The target was an ABM domain-containing protein from Actinomycetota.

Target sequence: MIIRVTDTAIDPEDLERCTRMLKDHITPALASLSGSRGIEIHVRVDESHGDLVEVAVVSRWDHRDAMELAVRSDEYTDAMAELRPLFQQAPIVRIFELVD

Starting nanobody, numbered sequentially along the chain: QVQLVESGGGLVQVGGSLRLSCVVSGSDFSIALLGWYRQAPGKRREMVADIWPRGTTLYAGSVKGRFTISRDNAKKTSYLQMNNVKPEDTGVYYCRLKNGGSYWGQGTQVTVSS

Computed backbone of the complex, before any changes:
């Protein structure tokens, strides 16, 4: 199981529109592909980024190849381009393998 | 320097139509989120409509079906078409540009009269 985490920070006033756009565009883009095993949107609730709010998309994949195909798709890249104006920092991507 | 200039405000009768324009300079308009907000006397500024860089739109429930936001990237202009206006649409309308930072115009007054 491969876990991909994409994390960025946004202004608090944009949180609702950010999560709406993530749910409407990012989640479907990642969920519709073969090998997708779940997508979650996380909003950080502890105070660690000053006046900004951290938002993360966590996606789960059977294989790294399925994940790579999904994040290179037009659907995903177009949705990320839509959201880019909200980002207060470049998104940080981390890829993990689940250890049982 | 980023500048946003609203125009097209004025007096409009209930049920009438009005088109607001926002001309932007000093920013990369094509990759920005454009928005319209409004503020009625004694109320907080509220979101009216957003148009995202690739054309996705979001509307406040109170204006959905009556207002249309659009953008012309070549003219660096955002539009708000206001149809079937109501007295509660009265207020100062502000253009917003978001591209990391937020930028606002000075506002244009819209007054709906019976």
């Amino acid at each position: 199981m491969i876990i991909r985490v994409t994390d960025t920070a946004i202004d608090p006033e944009d949180l609702e529109r950010c999560t709406r756009m993530l749910k409407d565009h990012i989640t479907p883009a990642l969920a519709s592909l073969s090998g997708s095993r779940g997508i979650e949107i996380h909003v950080r609730v502890d105070e660690s980024h000053g006046d900004l709010v951290e938002v993360a998309v966590v996606s789960r994949w059977d294989h790294r190849d399925a994940m790579e195909l999904a994040v290179r798709s037009d659907e995903y890249t177009d949705a990320m381009a839509e959201l880019r104006p909200l980002f207060q920092q470049a998104p940080i991507v981390r890829i993990f393998e689940l250890v049982d | 320097q980023v500048q946003l200039v609203e125009s097209g405000g004025g007096l409009v009768q209930v049920g009438g139509s009005l088109r607001l324009s926002c001309v932007v300079s000093g920013s990369d308009f094509s990759i920005a989120l454009l928005g319209w907000y409004r503020q009625a006397p004694g109320k907080r500024r509220e979101m009216v409509a957003d148009i995202w860089p690739r054309g996705t739109t979001l509307y406040a429930g109170s204006v959905k079906g009556r207002f249309t936001i659009s953008r012309d990237n070549a003219k660096k202009t955002s539009y708000l078409q206001m149809n079937n206006v109501k007295p509660e649409d009265t207020g100062v309308y502000y253009c917003r540009l978001k591209n990391g930072g937020s930028y606002w115009g000075q506002g244009t007054q819209v007054t709906v009269s019976s």

Nothing was measured in the lab: every structure was computed, and every outcome is a prediction about the interface.

The first trial, W52V, was strongly disfavored by the calculation. Trp52, in the binder's CDR2, had lain against the target's Arg17, Met21, Glu82, Leu83 and Leu86, bridging two helical stretches. With valine, the complex could not be modelled reliably. Valine is hydrophobic too, but it probably lacked the reach and the broad face needed to cover this patch. The starting design remained the current lead.

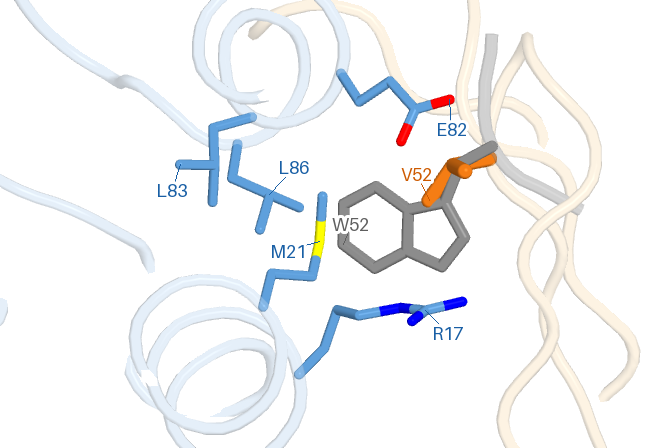
W52V beside target Arg17, Met21, Glu82, Leu83 and Leu86, with the old side chain in gray, the new one in orange and target residues in blue. Each close-up shows one of several predicted models, with close polar atoms joined by dashes; the text goes by what most predictions agree on, which may be fewer bonds.

In the second trial, the calculation heavily disfavored L33H. The binder's Leu33, in CDR1, had rested on the ring of target Pro85, and the histidine variant had no dependable placement on the target. A rigid, polar imidazole may have been a poor partner for this small nonpolar surface.

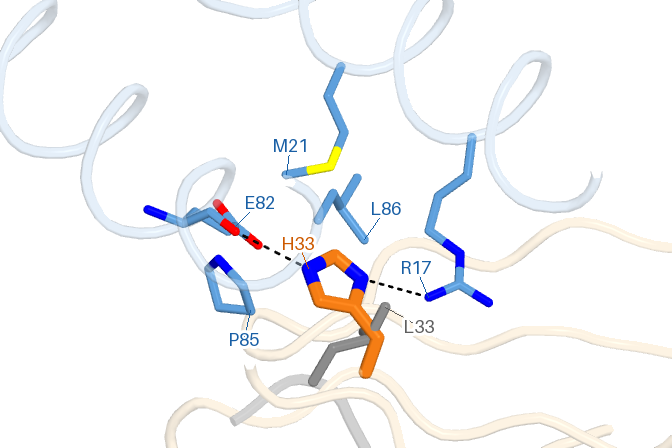
L33H with target Arg17, Met21, Glu82, Pro85 and Leu86.

R54P, in the third trial, was also strongly disfavored. Arg54 in the binder's CDR2 had lain along target Asp78 and Glu82, forming a salt bridge with the former and a backbone hydrogen bond with the latter. No trustworthy complex emerged with proline. Because proline has no backbone NH and restricts the shape of a loop, it may have disrupted the main-chain contact with Glu82.

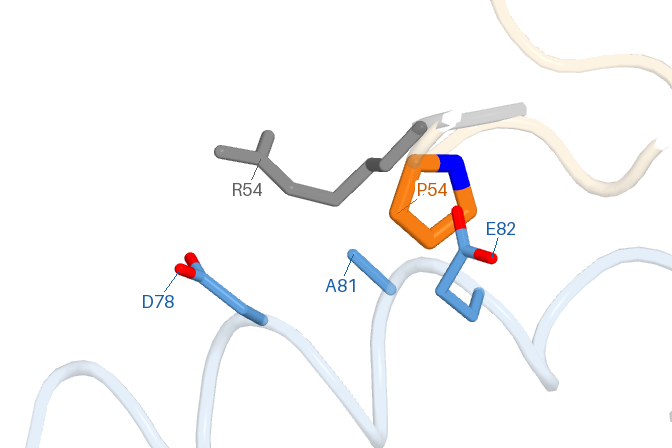
R54P laid onto the earlier design's pose, near target Asp78, Ala81 and Glu82.

The fourth trial tested D50W, which the calculation disfavored by a wide margin. The binder's Asp50, in CDR2, had formed a salt bridge with target Arg17, a residue also hydrogen-bonded to framework Tyr37. Tryptophan left the binding arrangement uncertain. It removed the countercharge to Arg17 and added considerable bulk, and either could have contributed.

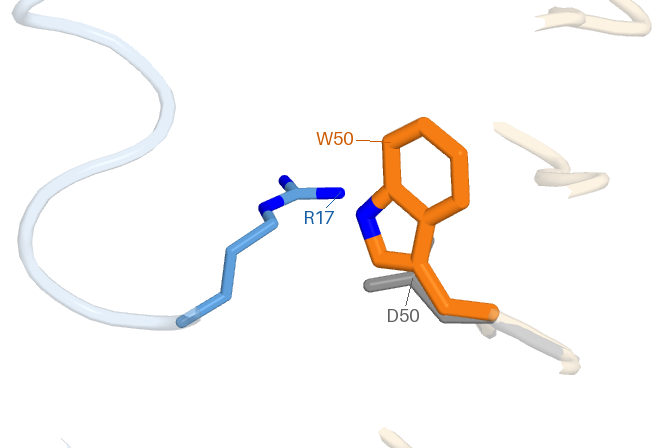
D50W laid onto the earlier design's pose, beside target Arg17.

With I31Y, the fifth trial, the calculation showed no clear preference. Ile31 in the binder's CDR1 had only grazed target Pro85, and tyrosine did the same. The position appeared peripheral enough to accept an aromatic ring without benefiting from it, and the substitution was not carried forward.

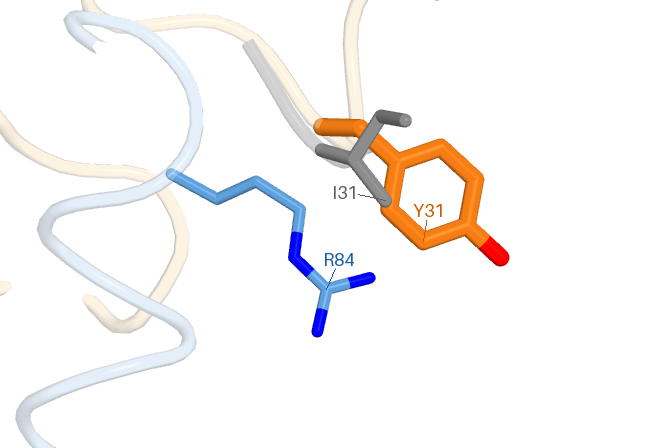
I31Y with target Arg84.

D50E was neither favored nor disfavored in the sixth trial. The binder's glutamate kept the salt bridge to target Arg17, suggesting that the negative charge mattered more than its exact reach. Some neighbors adjusted: binder Arg54 met target Ala81, while binder Leu58 lost target Arg20, binder Lys98 lost target Pro85, and binder Arg96 gave up its salt bridge to target Asp14. With no net gain, Asp50 was retained.

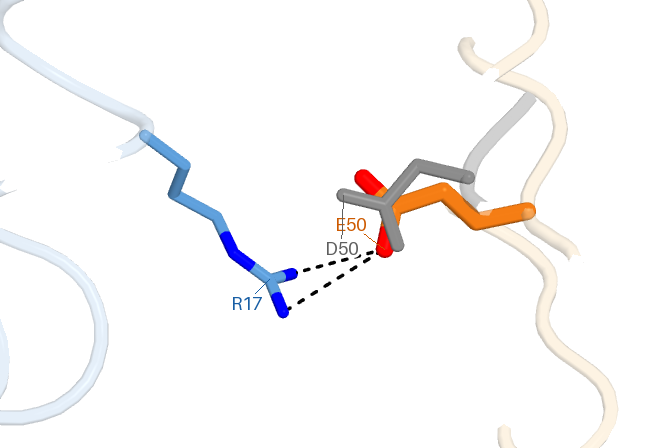
D50E beside target Arg17.

The calculation sharply disfavored D50R in the seventh trial. This put a positive side chain on the binder where an acid had paired with target Arg17, and no reliable complex was found. The likely explanation was that attraction had become repulsion, consistent with the tolerance for glutamate.

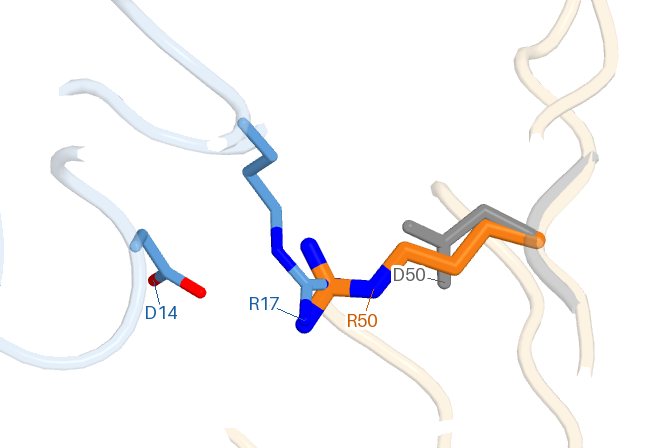
D50R laid onto the earlier design's pose, near target Asp14 and Arg17.

The eighth trial, T56Y, left the prediction essentially unchanged. Thr56 in the binder's CDR2 had touched target Met21 and hydrogen-bonded to Glu82. Tyrosine spread across the target's Met21, His25 and Glu82 but lacked that hydrogen bond. Meanwhile, binder Trp52 lost contact with target Leu83, and binder Leu33 and Lys98 both came away from target Pro85. The ring's extra coverage seemed to be offset by these losses, and threonine stayed.

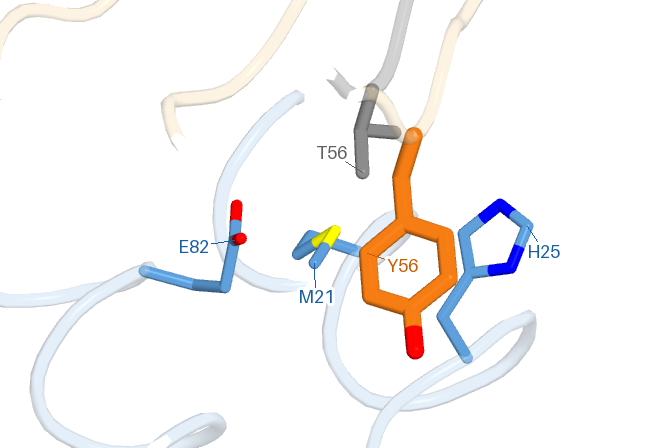
T56Y with target Met21, His25 and Glu82.

W52D was heavily disfavored in the ninth trial. As with valine, removing the binder's indole left no credible arrangement of the two proteins. Aspartate might in principle have paired with target Arg17, but it offered little surface to the target's Met21, Leu83 and Leu86 and would have placed a negative charge near Glu82. Both substitutions pointed to a need for a large, mostly nonpolar side chain.

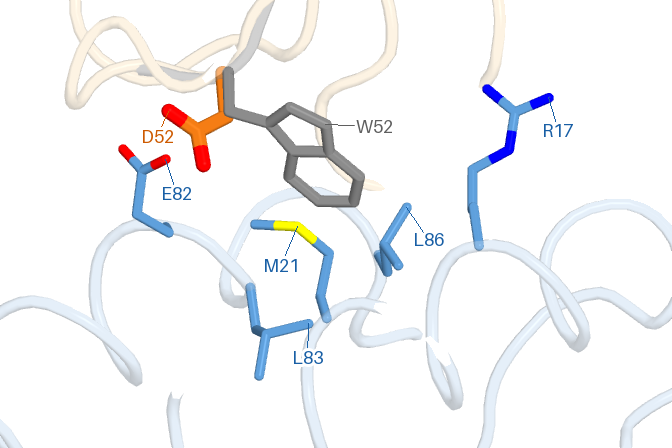
W52D laid onto the earlier design's pose, among target Arg17, Met21, Glu82, Leu83 and Leu86.

In the tenth trial, the calculation strongly disfavored K98R. The binder's Lys98, in CDR3, had formed salt bridges with target Asp11 and Asp14 while lying against Pro85 and Leu86. Arginine kept only the Asp14 bridge and brought its charge close to target Arg17. Binder Arg96 also lost its own bridge to Asp14. Preserving the charge was therefore insufficient: lysine's slim chain and compact tip apparently fitted this space in a way that the broader guanidinium group could not.

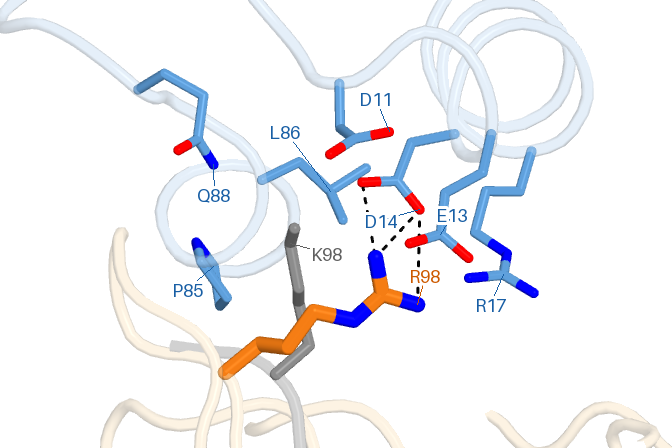
K98R with target Asp11, Glu13, Asp14, Arg17, Pro85, Leu86 and Gln88.

L33N, the eleventh trial, was disfavored, though less severely than histidine had been. The binder's asparagine still touched target Pro85, but binder Lys98 no longer did. Asparagine resembles leucine in outline, which may have preserved the overall arrangement, while its polar amide was probably a poorer match for the proline ring.

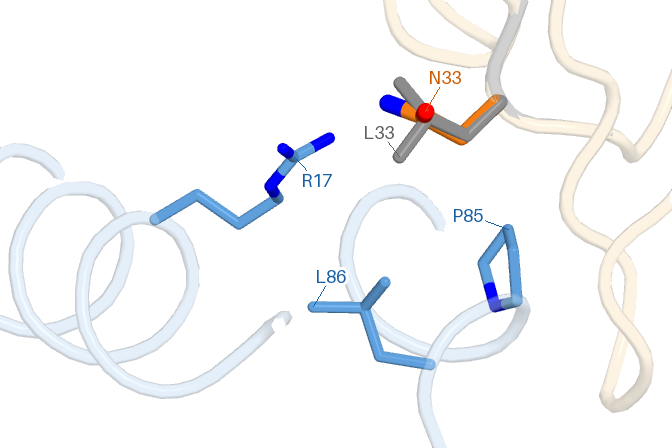
L33N near target Arg17, Pro85 and Leu86.

The calculation was indifferent to G55R in the twelfth trial. Gly55 in the binder's CDR2 had made only marginal contact with target Glu82, and arginine came no closer to engaging it. Adding a positive charge in the vicinity of an acid produced no salt bridge, and the current lead kept its glycine.

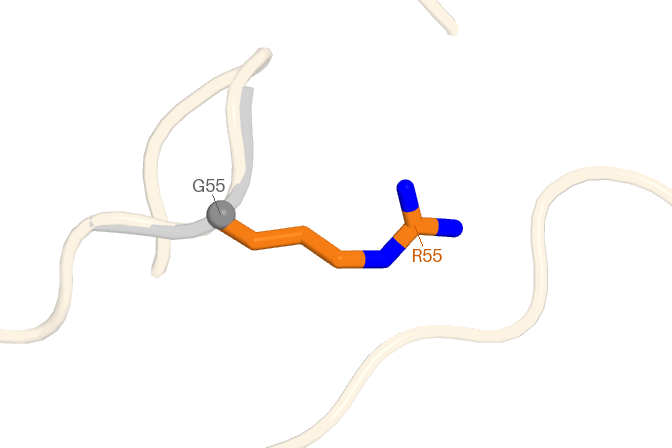
G55R, with no target residue close enough to be drawn.

The thirteenth trial, L33G, was strongly disfavored. Glycine removed the binder side chain that had covered target Pro85, and the complex could no longer be placed with confidence. Added loop flexibility may also have played a part. Together with histidine and asparagine, this suggested that the position needed both leucine's size and its nonpolar character.

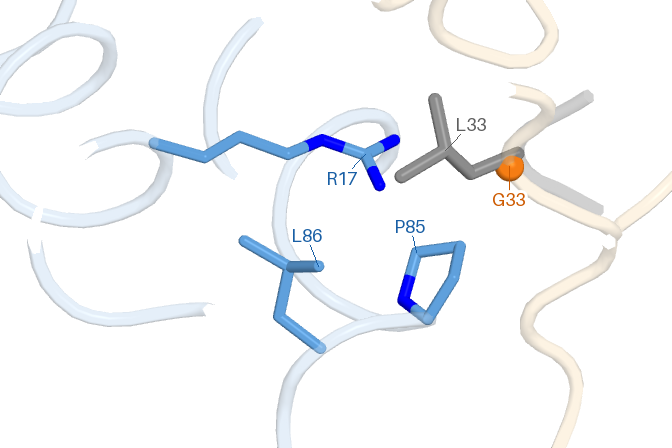
L33G near target Arg17, Pro85 and Leu86.

D50S was disfavored by a large margin in the fourteenth trial, again without a dependable model of the complex. Serine is small and can form hydrogen bonds, so crowding was an unlikely cause. Of the replacements for binder Asp50, only glutamate had been tolerated, and the simplest inference was that target Arg17 needed a carboxylate partner.

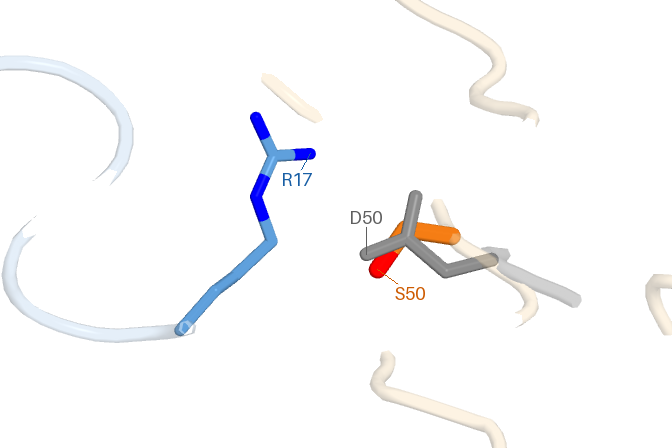
D50S beside target Arg17.

In the fifteenth trial, R54L was favored by the calculation and became the current lead. The binder's leucine gave up the salt bridge to target Asp78, yet still lay against Asp78 and Glu82 and kept the backbone hydrogen bond to Glu82. Nearby, binder Gly55 gained a backbone hydrogen bond to target Glu82, and binder Thr56 reached target His25. The salt bridge was thus dispensable, and leucine may have let CDR2 settle more closely on the target. In hindsight, proline's effect was more plausibly due to its backbone than to the lost charge.

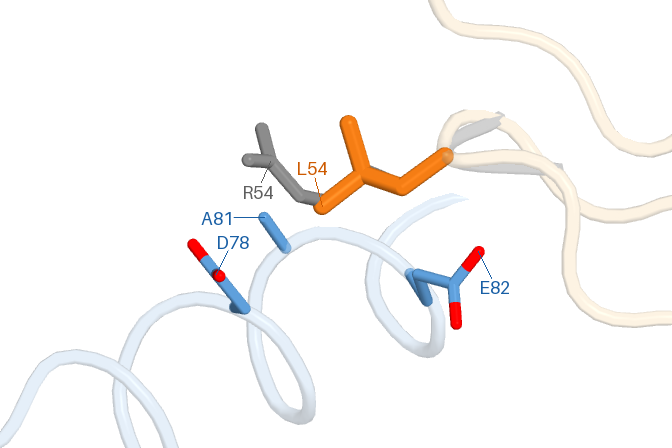
R54L with target Asp78, Ala81 and Glu82.

The sixteenth trial added W52Y to the current lead, and the calculation disfavored it. The binder's tyrosine kept contact with target Met21 and Glu82 but not with Arg17, Leu83 or Leu86, and binder Gly55 lost its new hydrogen bond. Unlike valine or aspartate, this aromatic ring still supported a defined complex, but it seemed too small to span the patch as the indole had. Trp52 was kept.

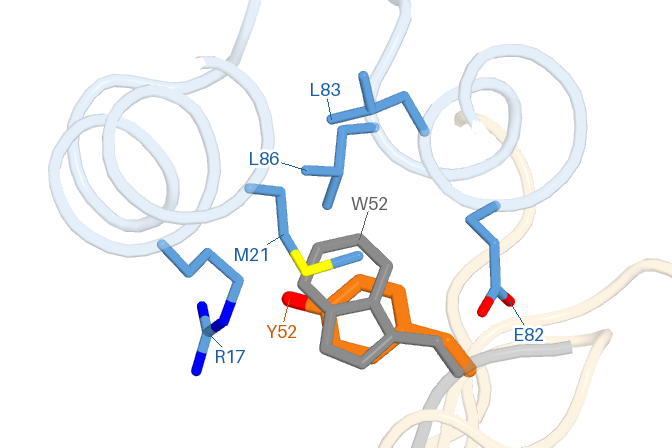
W52Y with target Arg17, Met21, Glu82, Leu83 and Leu86.

The calculation favored R96Q in the seventeenth trial, and it joined R54L in the current lead. Arg96 in the binder's CDR3 had formed salt bridges with target Glu13 and Asp14, but it had also sat close to the like charge of target Arg17. Glutamine gave up the bridges and hydrogen-bonded to Arg17 instead. Binder Leu33 also came into contact with Arg17, and binder Tyr59 gained a backbone hydrogen bond to target Arg20, although binder Gly55 and Thr56 lost backbone hydrogen bonds to target Glu82. Replacing repulsion at Arg17 with a compatible polar contact apparently outweighed the losses.

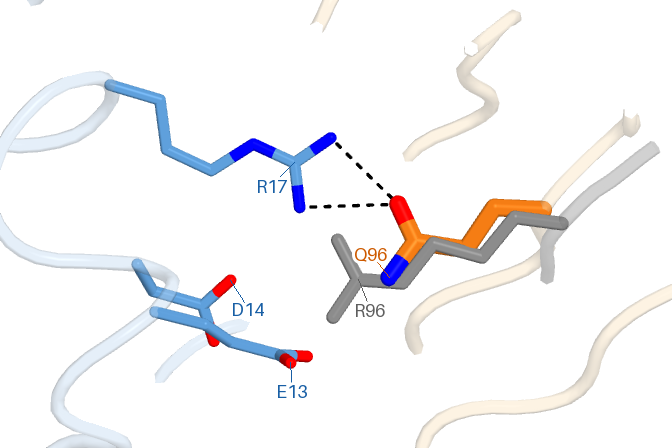
R96Q with target Glu13, Asp14 and Arg17.

A32T, in the eighteenth trial, made no appreciable difference to the calculation. Like alanine, threonine at this CDR1 position only brushed target Pro85. A hydrogen bond appeared elsewhere, between binder Ser102 and target Glu13, but brought no clear advantage, and the substitution was not kept.

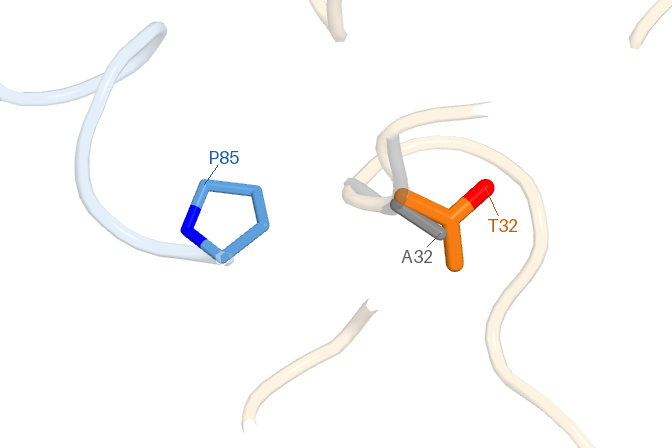
A32T near target Pro85.

The best design overall carried R54L and R96Q. The calculation strongly favored it over the starting nanobody, and its interface was predicted with confidence.

Final sequence: QVQLVESGGGLVQVGGSLRLSCVVSGSDFSIALLGWYRQAPGKRREMVADIWPLGTTLYAGSVKGRFTISRDNAKKTSYLQMNNVKPEDTGVYYCQLKNGGSYWGQGTQVTVSS

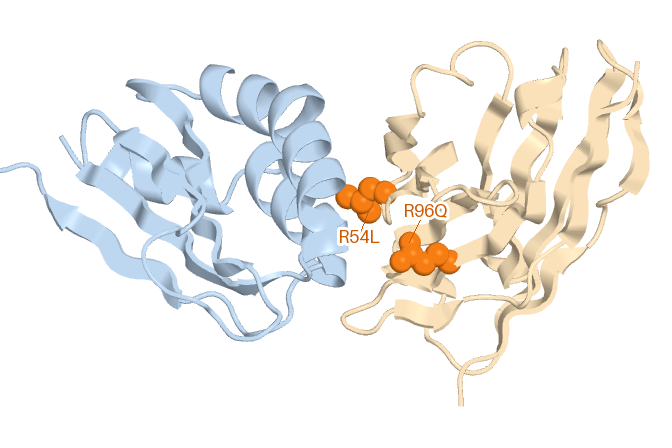
The whole final complex, with the target in pale blue, the binder in pale orange and the side chains that differ from the start as orange spheres.

Against this target, the predictions favored a binder that covered the nonpolar patch between the helices and accommodated Arg17. Binder position 52 called for tryptophan, spanning the target's Arg17, Met21, Glu82, Leu83 and Leu86. Position 50 needed an acid, aspartate or glutamate, to pair with target Arg17, while position 96 did better with a neutral amide directed at the same residue. Leucine was preferred at position 33, against target Pro85 and Arg17, and at position 54, along target Asp78 and Glu82 with its backbone hydrogen bond intact. Position 98 called for lysine, reaching target Asp11 and Asp14 while lying against Pro85 and Leu86. The binder's Tyr37, Pro53, Leu58, Tyr59 and Gly100 also contacted the target but were never varied, so their preferences remained unknown.

The changes to avoid, according to the predictions, were smaller side chains at binder position 52, loss of the acid at 50, polar residues or glycine at 33, proline at 54, and positive charge close to target Arg17, even in a swap as conservative as lysine to arginine. The substitutions tried at positions 31, 32, 55 and 56 were tolerated but offered no gain. Salt bridges alone were a poor guide: those made by binder Asp50 and Lys98 appeared important, yet both favored substitutions gave up ion pairs, apparently in exchange for a closer fit or less repulsion.